Fitting a small helical binder to a Ty3 capsid-like protein

A surface that mixes nonpolar side chains with charged ones poses a double problem: a partner must cover the former without stranding the latter away from water. Such a site, on the Ty3 transposon capsid-like protein domain-containing protein of Tanacetum cinerariifolium, was the target of a 65-residue minibinder. All structures and binding effects described here were computed by a predictive model, not measured in a laboratory.

Target sequence: MDISSYTTRFNELAILCPGMVPTERKKVEAYIRGLSENIKGEVTSSEPATLSKAVRMAHTLMEQKIGHKARDCWSKVVATGANA

Starting binder: PPTLAEGLDVFEEVADDPEAIRRAADRLIAASTSEDLRAVFRALKGLMAVMSGDEIREKIAKVRQ

Predicted starting complex, target first:
């Protein structure tokens, strides 16, 4: 999922009906409920008290998971290098 | 691919059934080809999960405006 796009749209939609999601606890719960399954468990387990904390954790987790895919493309160039 | 309007119609039809809402949201997210539209459906999924059917219908009416 594109976590930045999700957070942006969540904040926009939450503002449209402020009286219907009045507590910080409900906003945090709603934000977590819309997260992809791969990070939802970890964010839930940390029990963030504020939307700001839930958002920071979700973004950090997505950065960590994105970083795993691209590592090996560069290493083949280094292995064939004639530097020494 | 589903439009936002089509998705809102589905959510309104099943607003009183939390499991039907969750399933419909997951189908709409999976079928969407736009990252922006997927983000909207995910945000709606999360918000509707903590709202009553009456609140959901009011929310949908505001989004349509």
């Amino acid at each position: 999922m594109d976590i930045s796009s999700y957070t942006t749209r969540f904040n926009e939609l939450a503002i449209l009906c402020p009286g219907m999601v009045p507590t910080e606890r409900k906003k945090v719960e709603a934000y977590i409920r819309g997260l992809s399954e791969n990070i939802k468990g970890e964010v839930t387990s940390s029990e963030p008290a504020t939307l700001s904390k839930a958002v920071r954790m979700a973004h950090t987790l997505m950065e960590q998971k994105i970083g795993h895919k691209a590592r090996d493309c560069w290493s083949k160039v280094v292995a064939t290098g004639a530097n020494a | 691919p589903p439009t936002l309007a089509e998705g809102l119609d589905v959510f309104e039809e099943v607003a009183d059934d939390p499991e039907a809402i969750r399933r419909a949201a997951d189908r709409l997210i999976a079928a969407s080809t736009s990252e922006d539209l997927r983000a909207v459906f995910r945000a709606l999924k999360g918000l509707m999960a903590v709202m009553s059917g009456d609140e959901i219908r009011e929310k949908i009416a505001k989004v349509r405006q």

Initially, the binder's third helix lay across target Tyr6, Arg9, Phe10 and Leu13 and reached Ala30 and Arg33, while its fourth helix met target Cys17 and Met20. Each step made one or two swaps in the working design, meaning the best binder so far.

The first step changed methionine 48 to phenylalanine, and in this binder the swap boosted predicted binding. Neither side chain at this third-helix position kept in steady touch with the target, so the contacts did not explain the gain. Phe48 was carried forward.

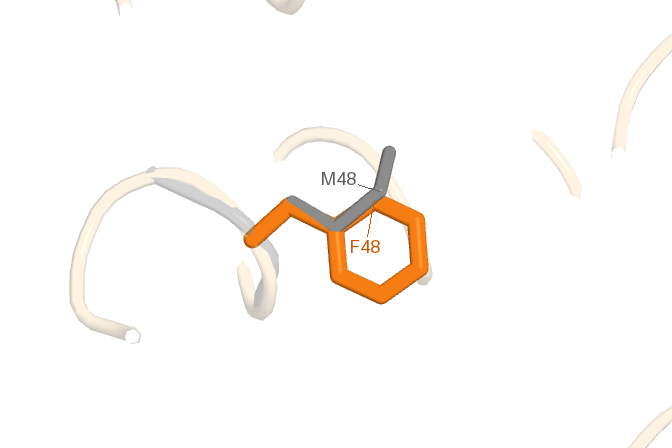
Methionine 48 to phenylalanine, with the old side chain gray and the new one orange; target residues, blue in other close-ups, are too distant to appear. Here and below, any dashes link polar atoms that lie close in one sampled model; the text counts only contacts that most of the models share.

Following the swaps of alanine 39 to serine and leucine 47 to glutamate, predicted binding was greatly reduced. On the third helix, Ala39 had rested against target Ser5 and Arg9, and Leu47 against target Phe10, Leu13 and Ala14. The variant could not be placed reliably and was dropped. Burying a carboxylate in that nonpolar patch was a likely cost, although the serine may have contributed.

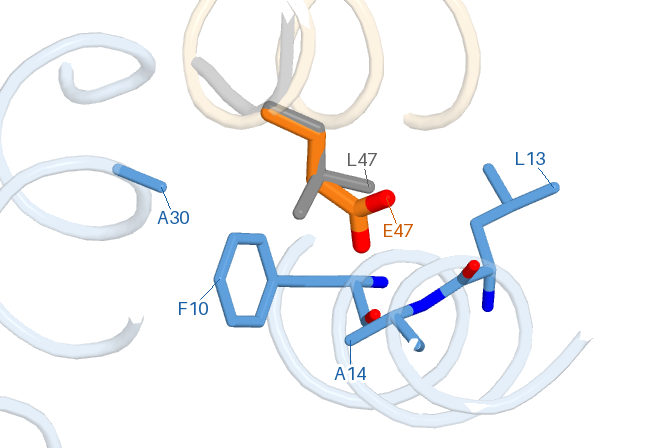
Leucine 47 to glutamate, overlaid on the earlier pose beside target Phe10, Leu13, Ala14 and Ala30.

The glycine 46 to tryptophan variant was predicted to bind the target far worse. Gly46, in the third helix, had only grazed target Ala30, Arg33 and Gly34, and with tryptophan no dependable complex emerged. Glycine probably allowed a close approach of the helices that left no room for an indole ring, and it was retained.

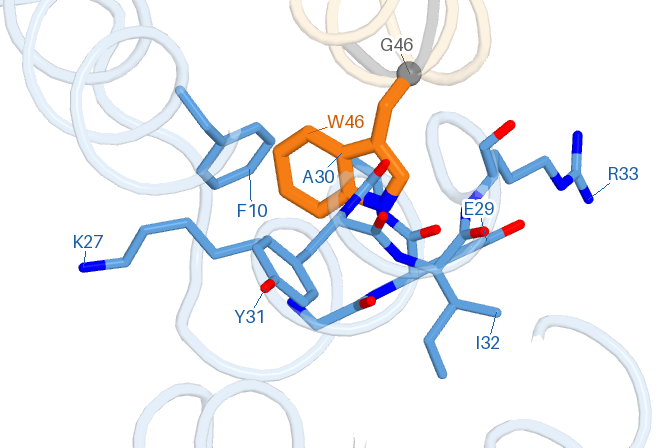
Glycine 46 to tryptophan, overlaid on the earlier pose among target residues including Phe10, Ala30 and Arg33.

Combining glycine 46 to tryptophan with lysine 62 to tyrosine came down to much poorer predicted binding. Lys62, on the fourth helix, had leaned on target Leu16 and Cys17, but the variant's position was uncertain. Since the tryptophan alone had caused a large loss, little could be learned about the tyrosine, except that it provided no rescue.

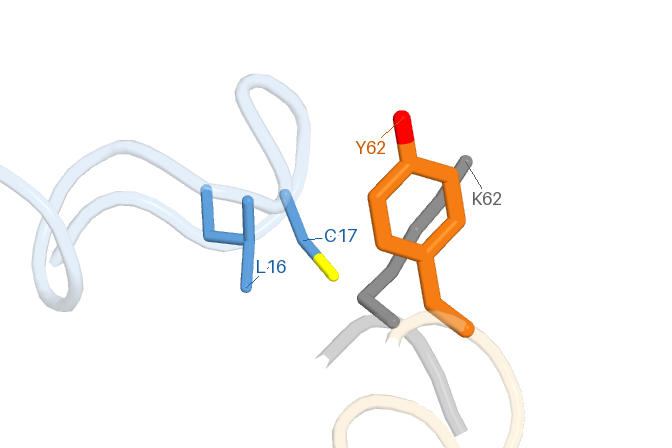
Lysine 62 to tyrosine, overlaid on the earlier pose near target Leu16 and Cys17.

For glutamate 35 to arginine with glutamate 58 to glutamine, the computed effect on binding was favorable. Glu35, on the third helix, had held its negative charge near target Asp2, whereas Arg35 lay against that residue and formed a salt bridge. On the fourth helix, Gln58 touched target Met20 as the glutamate had. Binder Arg42 also gained a hydrogen bond to the backbone of target Gly34 and contact with Ser36. Turning repulsion into attraction was a plausible explanation, though neither swap was tested alone. Both entered the working design.

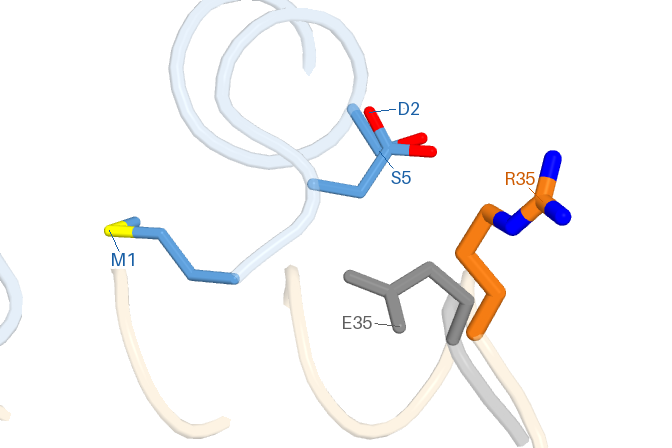
Glutamate 35 to arginine, with target Met1, Asp2 and Ser5.

Relative to this working design, alanine 39 to leucine made a poorer predicted binder. Alanine had sat against target Ser5 and Arg9; leucine met Met1, Ser5 and Tyr6 instead. Binder Arg35 no longer nestled against target Asp2, binder Ala43 parted from target Tyr6, and binder Arg42 lost its hydrogen bond. The extra bulk seemed to disturb its neighbors' fit, so alanine stayed.

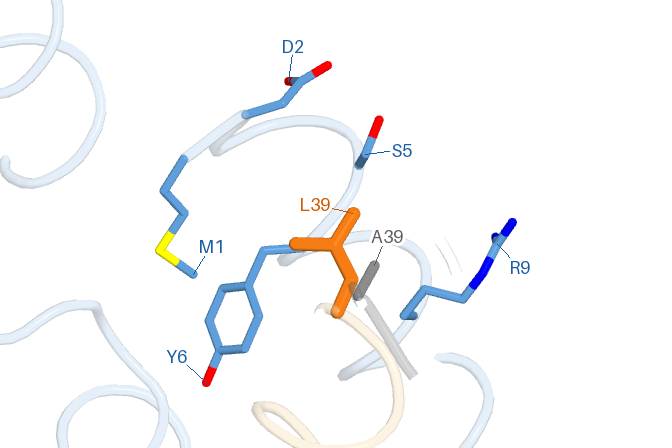
Alanine 39 to leucine, with target Met1, Asp2, Ser5, Tyr6 and Arg9.

In the same binder, valine 50 to leucine with glutamine 58 to phenylalanine sharply reduced predicted binding. Val50, late in the third helix, had touched target Glu29 and Ala30, and Gln58 had touched target Met20. No trustworthy arrangement was found for the variant. Either larger side chain might have crowded the interface, and neither was kept.

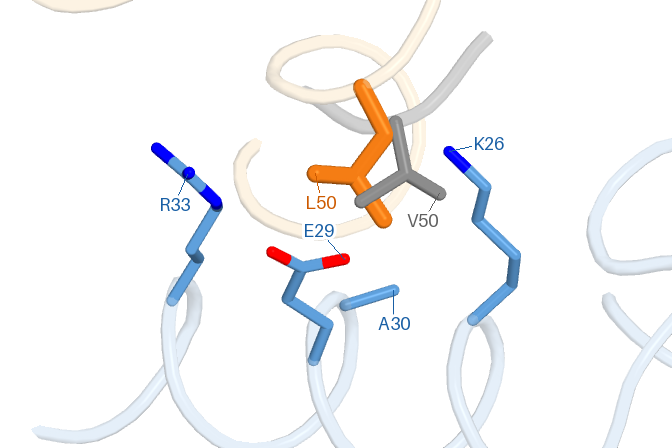
Valine 50 to leucine, with target Lys26, Glu29, Ala30 and Arg33.

After the swap of arginine 42 to proline, predicted binding was essentially unaltered. Proline kept this third-helix position against target Met1 and Tyr6 but gave up Ser36 and the hydrogen bond to Gly34. Packing also lapsed between binder Arg35 and target Asp2, and between binder Ala43 and target Arg9. The contacts did not explain this tolerance, which was unusual given how often proline disrupts helices. The working design kept arginine.

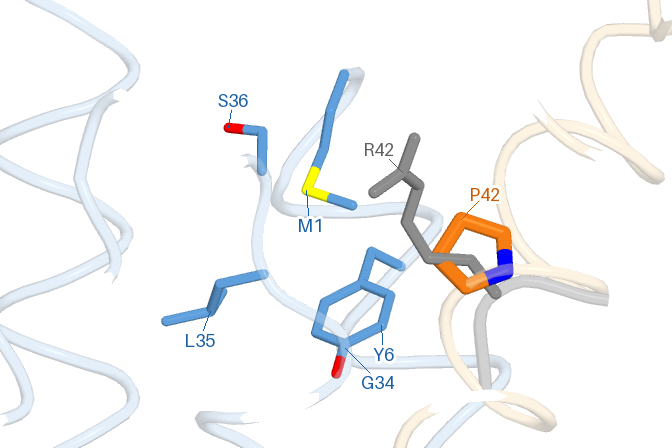
Arginine 42 to proline, with target Met1, Tyr6, Gly34, Leu35 and Ser36.

The leucine 47 to alanine variant was predicted to bind far worse and was discarded. Leucine had reached target Phe10, Leu13 and Ala14, and without it the binder had no well-defined placement. A methyl group was probably too short to fill that patch, suggesting that leucine served as a hydrophobic anchor.

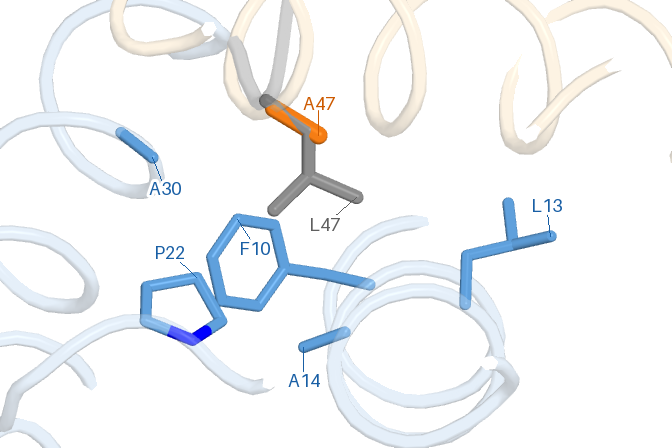
Leucine 47 to alanine, overlaid on the earlier pose near target Phe10, Leu13, Ala14, Pro22 and Ala30.

The net result of leucine 44 to valine with lysine 62 to proline was much poorer modelled binding. Leu44, on the third helix, had covered target Leu13, and Lys62 had met target Leu16 and Cys17; the variant's contacts could not be trusted. Valine's shorter reach or proline's strain on the fourth helix could have been responsible. Both were set aside.

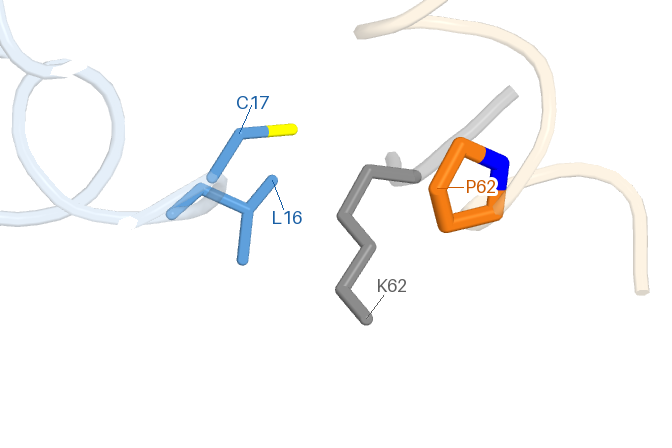
Lysine 62 to proline, overlaid on the earlier pose beside target Leu16 and Cys17.

Aspartate 36 to leucine with glycine 46 to alanine was strongly unfavorable for predicted binding, and neither swap was adopted. Asp36, on the third helix, had formed a salt bridge with target Arg9, which leucine could not supply. Alanine added a methyl group where glycine had skimmed target Ala30, Arg33 and Gly34. Either change might explain why no convincing complex resulted.

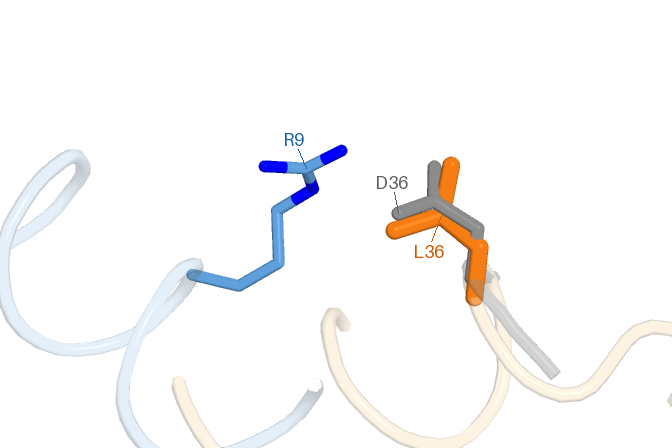
Aspartate 36 to leucine, overlaid on the earlier pose next to target Arg9.

Compared with the working design, glutamate 55 to lysine gave a far poorer predicted binder. Glu55, on the fourth helix, had lain against target Met20, and the variant had no reliable placement. That contact alone did not explain so large a loss. Reversing the charge may have been costly against a target rich in lysine and arginine. Glutamate remained.

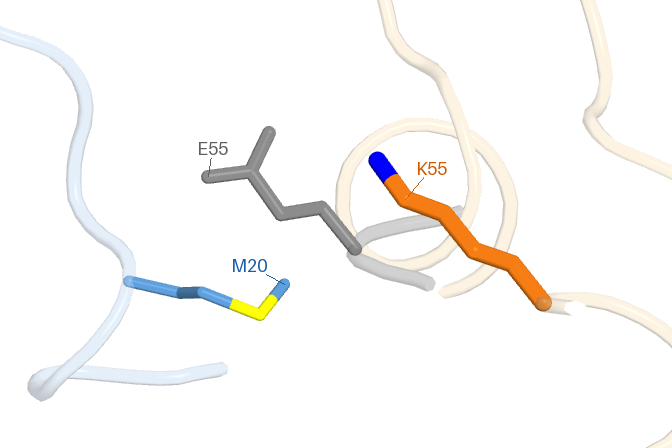
Glutamate 55 to lysine, overlaid on the earlier pose by target Met20.

In this binder, leucine 44 to phenylalanine with leucine 47 to phenylalanine greatly reduced predicted binding. Yet Phe44 still touched target Leu13, Phe47 kept target Phe10, Leu13 and Ala14 while adding Val21, and binder Lys59 gained packing against target Leu13. The contacts thus offered no clear reason; perhaps rigid rings fitted less comfortably than leucines. The pair was dropped.

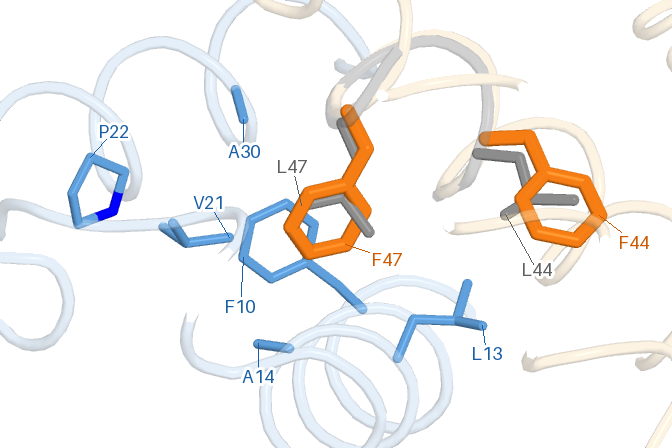
Leucines 44 and 47 to phenylalanine, with target residues including Phe10, Leu13, Ala14 and Val21.

Following leucine 47 to tyrosine, computed binding was greatly reduced. Tyrosine kept target Phe10 and Leu13, exchanged Ala14 for Met20, Val21 and Ala30, and hydrogen-bonded to the Phe10 backbone. However, binder Ala43 lost target Arg9, and binder Glu55 and Gln58 both lost target Met20. The long ring apparently won its contacts at the expense of the surrounding interface, and leucine stayed.

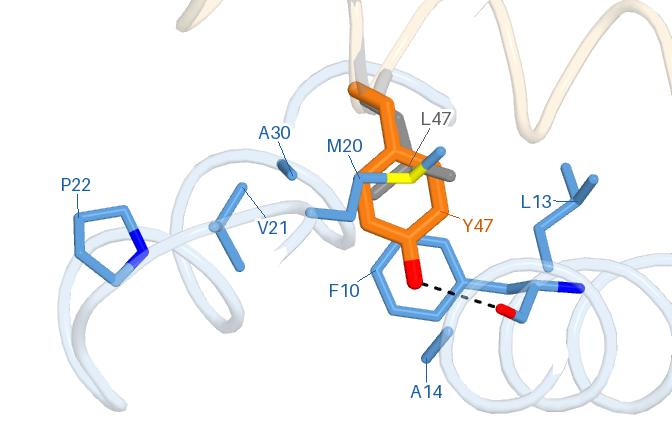
Leucine 47 to tyrosine, with target residues including Phe10, Leu13, Met20, Val21 and Ala30.

The variant carrying alanine 43 to glutamate and leucine 44 to phenylalanine was predicted to bind far worse. Ala43, midway along the third helix, had been tucked against target Tyr6, Arg9 and Phe10, with Leu44 on target Leu13. The variant could not be positioned with confidence and was discarded. Glutamate may have been too large and polar despite the nearby arginine, but Phe44 had also appeared in an earlier losing pair.

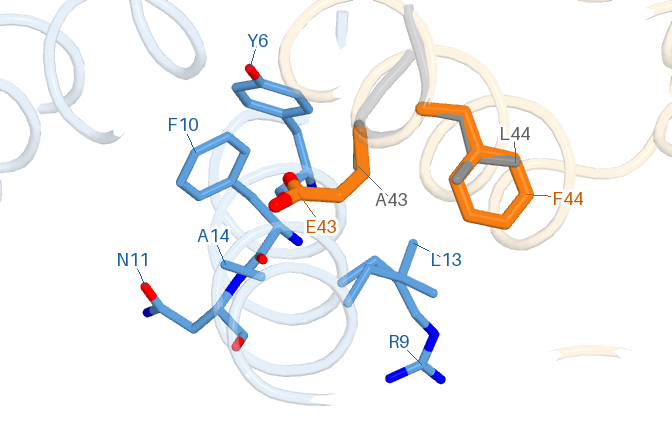
Alanine 43 to glutamate and leucine 44 to phenylalanine, overlaid on the earlier pose near target Tyr6, Arg9, Phe10 and Leu13.

The verdict on arginine 42 to lysine with leucine 47 to isoleucine was much poorer predicted binding, and neither was kept. Arg42 had engaged target Met1, Tyr6, Gly34 and Ser36, and Leu47 the patch around target Phe10; no credible arrangement replaced these. Because position 42 had tolerated proline, suspicion fell on isoleucine, which branches closer to the backbone than leucine, though the pairing left this unproven.

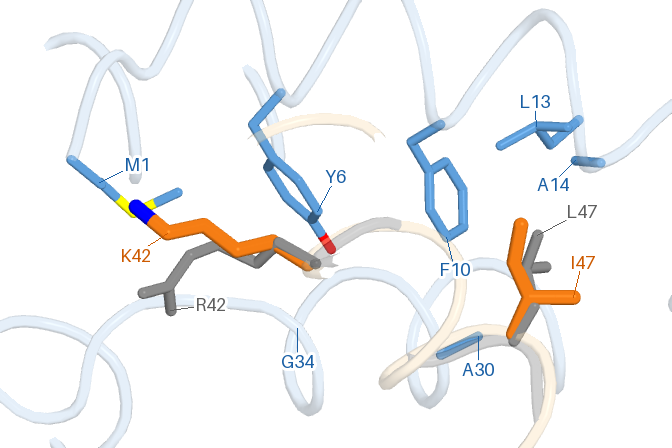
Arginine 42 to lysine and leucine 47 to isoleucine, overlaid on the earlier pose near target Met1, Tyr6, Phe10, Leu13 and Gly34.

For alanine 39 to isoleucine with glutamate 55 to serine, the modelled effect on binding was strongly unfavorable. Ile39 retained alanine's contacts with target Ser5 and Arg9, but the salt bridge from binder Asp36 to Arg9 disappeared, as did the hydrogen bond from binder Arg42. Ser55 fell out of touch with target Met20, and so did binder Gln58. Crowding at one position and lost reach at the other may both have mattered. The working design was unchanged.

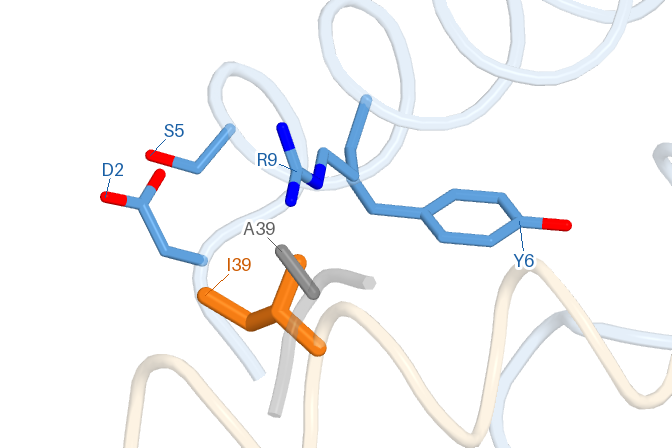
Alanine 39 to isoleucine, with target Asp2, Ser5, Tyr6 and Arg9.

Relative to the working design, arginine 42 to tyrosine with lysine 59 to leucine made a better predicted binder. Tyr42 kept target Met1, Tyr6 and Ser36 without the hydrogen bond to Gly34. On the fourth helix, Lys59 had hydrogen-bonded to the backbone of target Leu13 and touched Leu16 and Met20; Leu59 rested on Leu16 and Cys17. Elsewhere, binder Lys45 gained a salt bridge with target Glu37, and binder Val50 and Met51 reached target Lys26 and Cys17 respectively. Binder Leu47 lost target Ala14, and binder Lys62 lost target Cys17. Nonpolar packing plausibly outweighed the lost hydrogen bonds, but the credit could not be divided. Both swaps were kept.

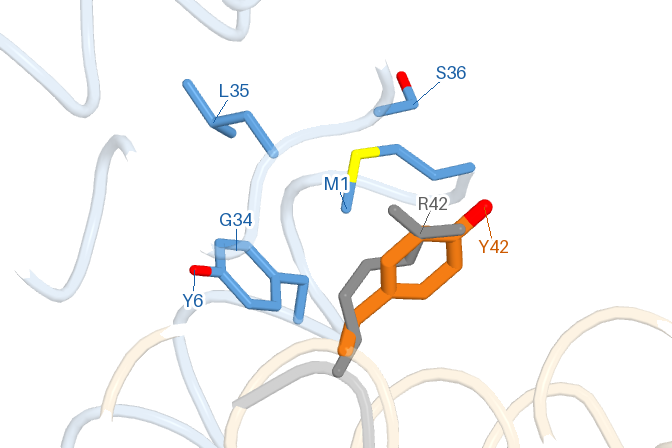
Arginine 42 to tyrosine, with target Met1, Tyr6, Gly34, Leu35 and Ser36.

That design, carrying Arg35, Tyr42, Phe48, Gln58 and Leu59, was the best overall. It was predicted to bind far better than the starting binder, with a confidently modelled interface.

Final binder: PPTLAEGLDVFEEVADDPEAIRRAADRLIAASTSRDLRAVFYALKGLFAVMSGDEIRQLIAKVRQ

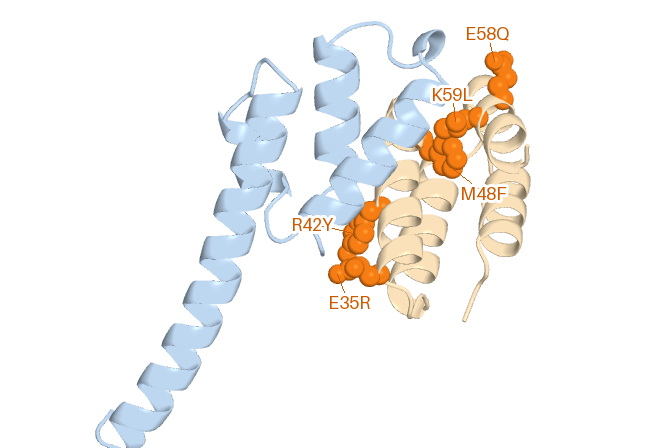
The final complex, with the target pale blue, the binder pale orange and the side chains that differ from the start as orange spheres.

Taken together, the predictions favored a closely fitting third helix, with Leu47 on target Phe10 and Leu13 and binder Leu44 alongside. Small residues remained preferable where the binder came close: alanine at 39, glycine at 46 and, on weaker evidence, alanine at 43 and valine at 50. Around this core, the favored design paired binder Arg35, Asp36 and Lys45 with target Asp2, Arg9 and Glu37 respectively. Binder position 42 was more permissive, with tyrosine covering target Met1 and Tyr6, while binder Phe48 helped without steady contact. On the fourth helix, Glu55 and Gln58 lay against target Met20, and Leu59 against target Leu16 and Cys17.

The predictions argued most directly against shrinking Leu47 or making it tyrosine, adding bulk at 39 or 46, and placing lysine at 55. Paired swaps also cast doubt on glutamate, isoleucine or phenylalanine at 47 and on giving up Asp36. Extra contacts were no guarantee of improvement: the models favored a leucine-sized anchor, small neighbors and complementary charges around the edge.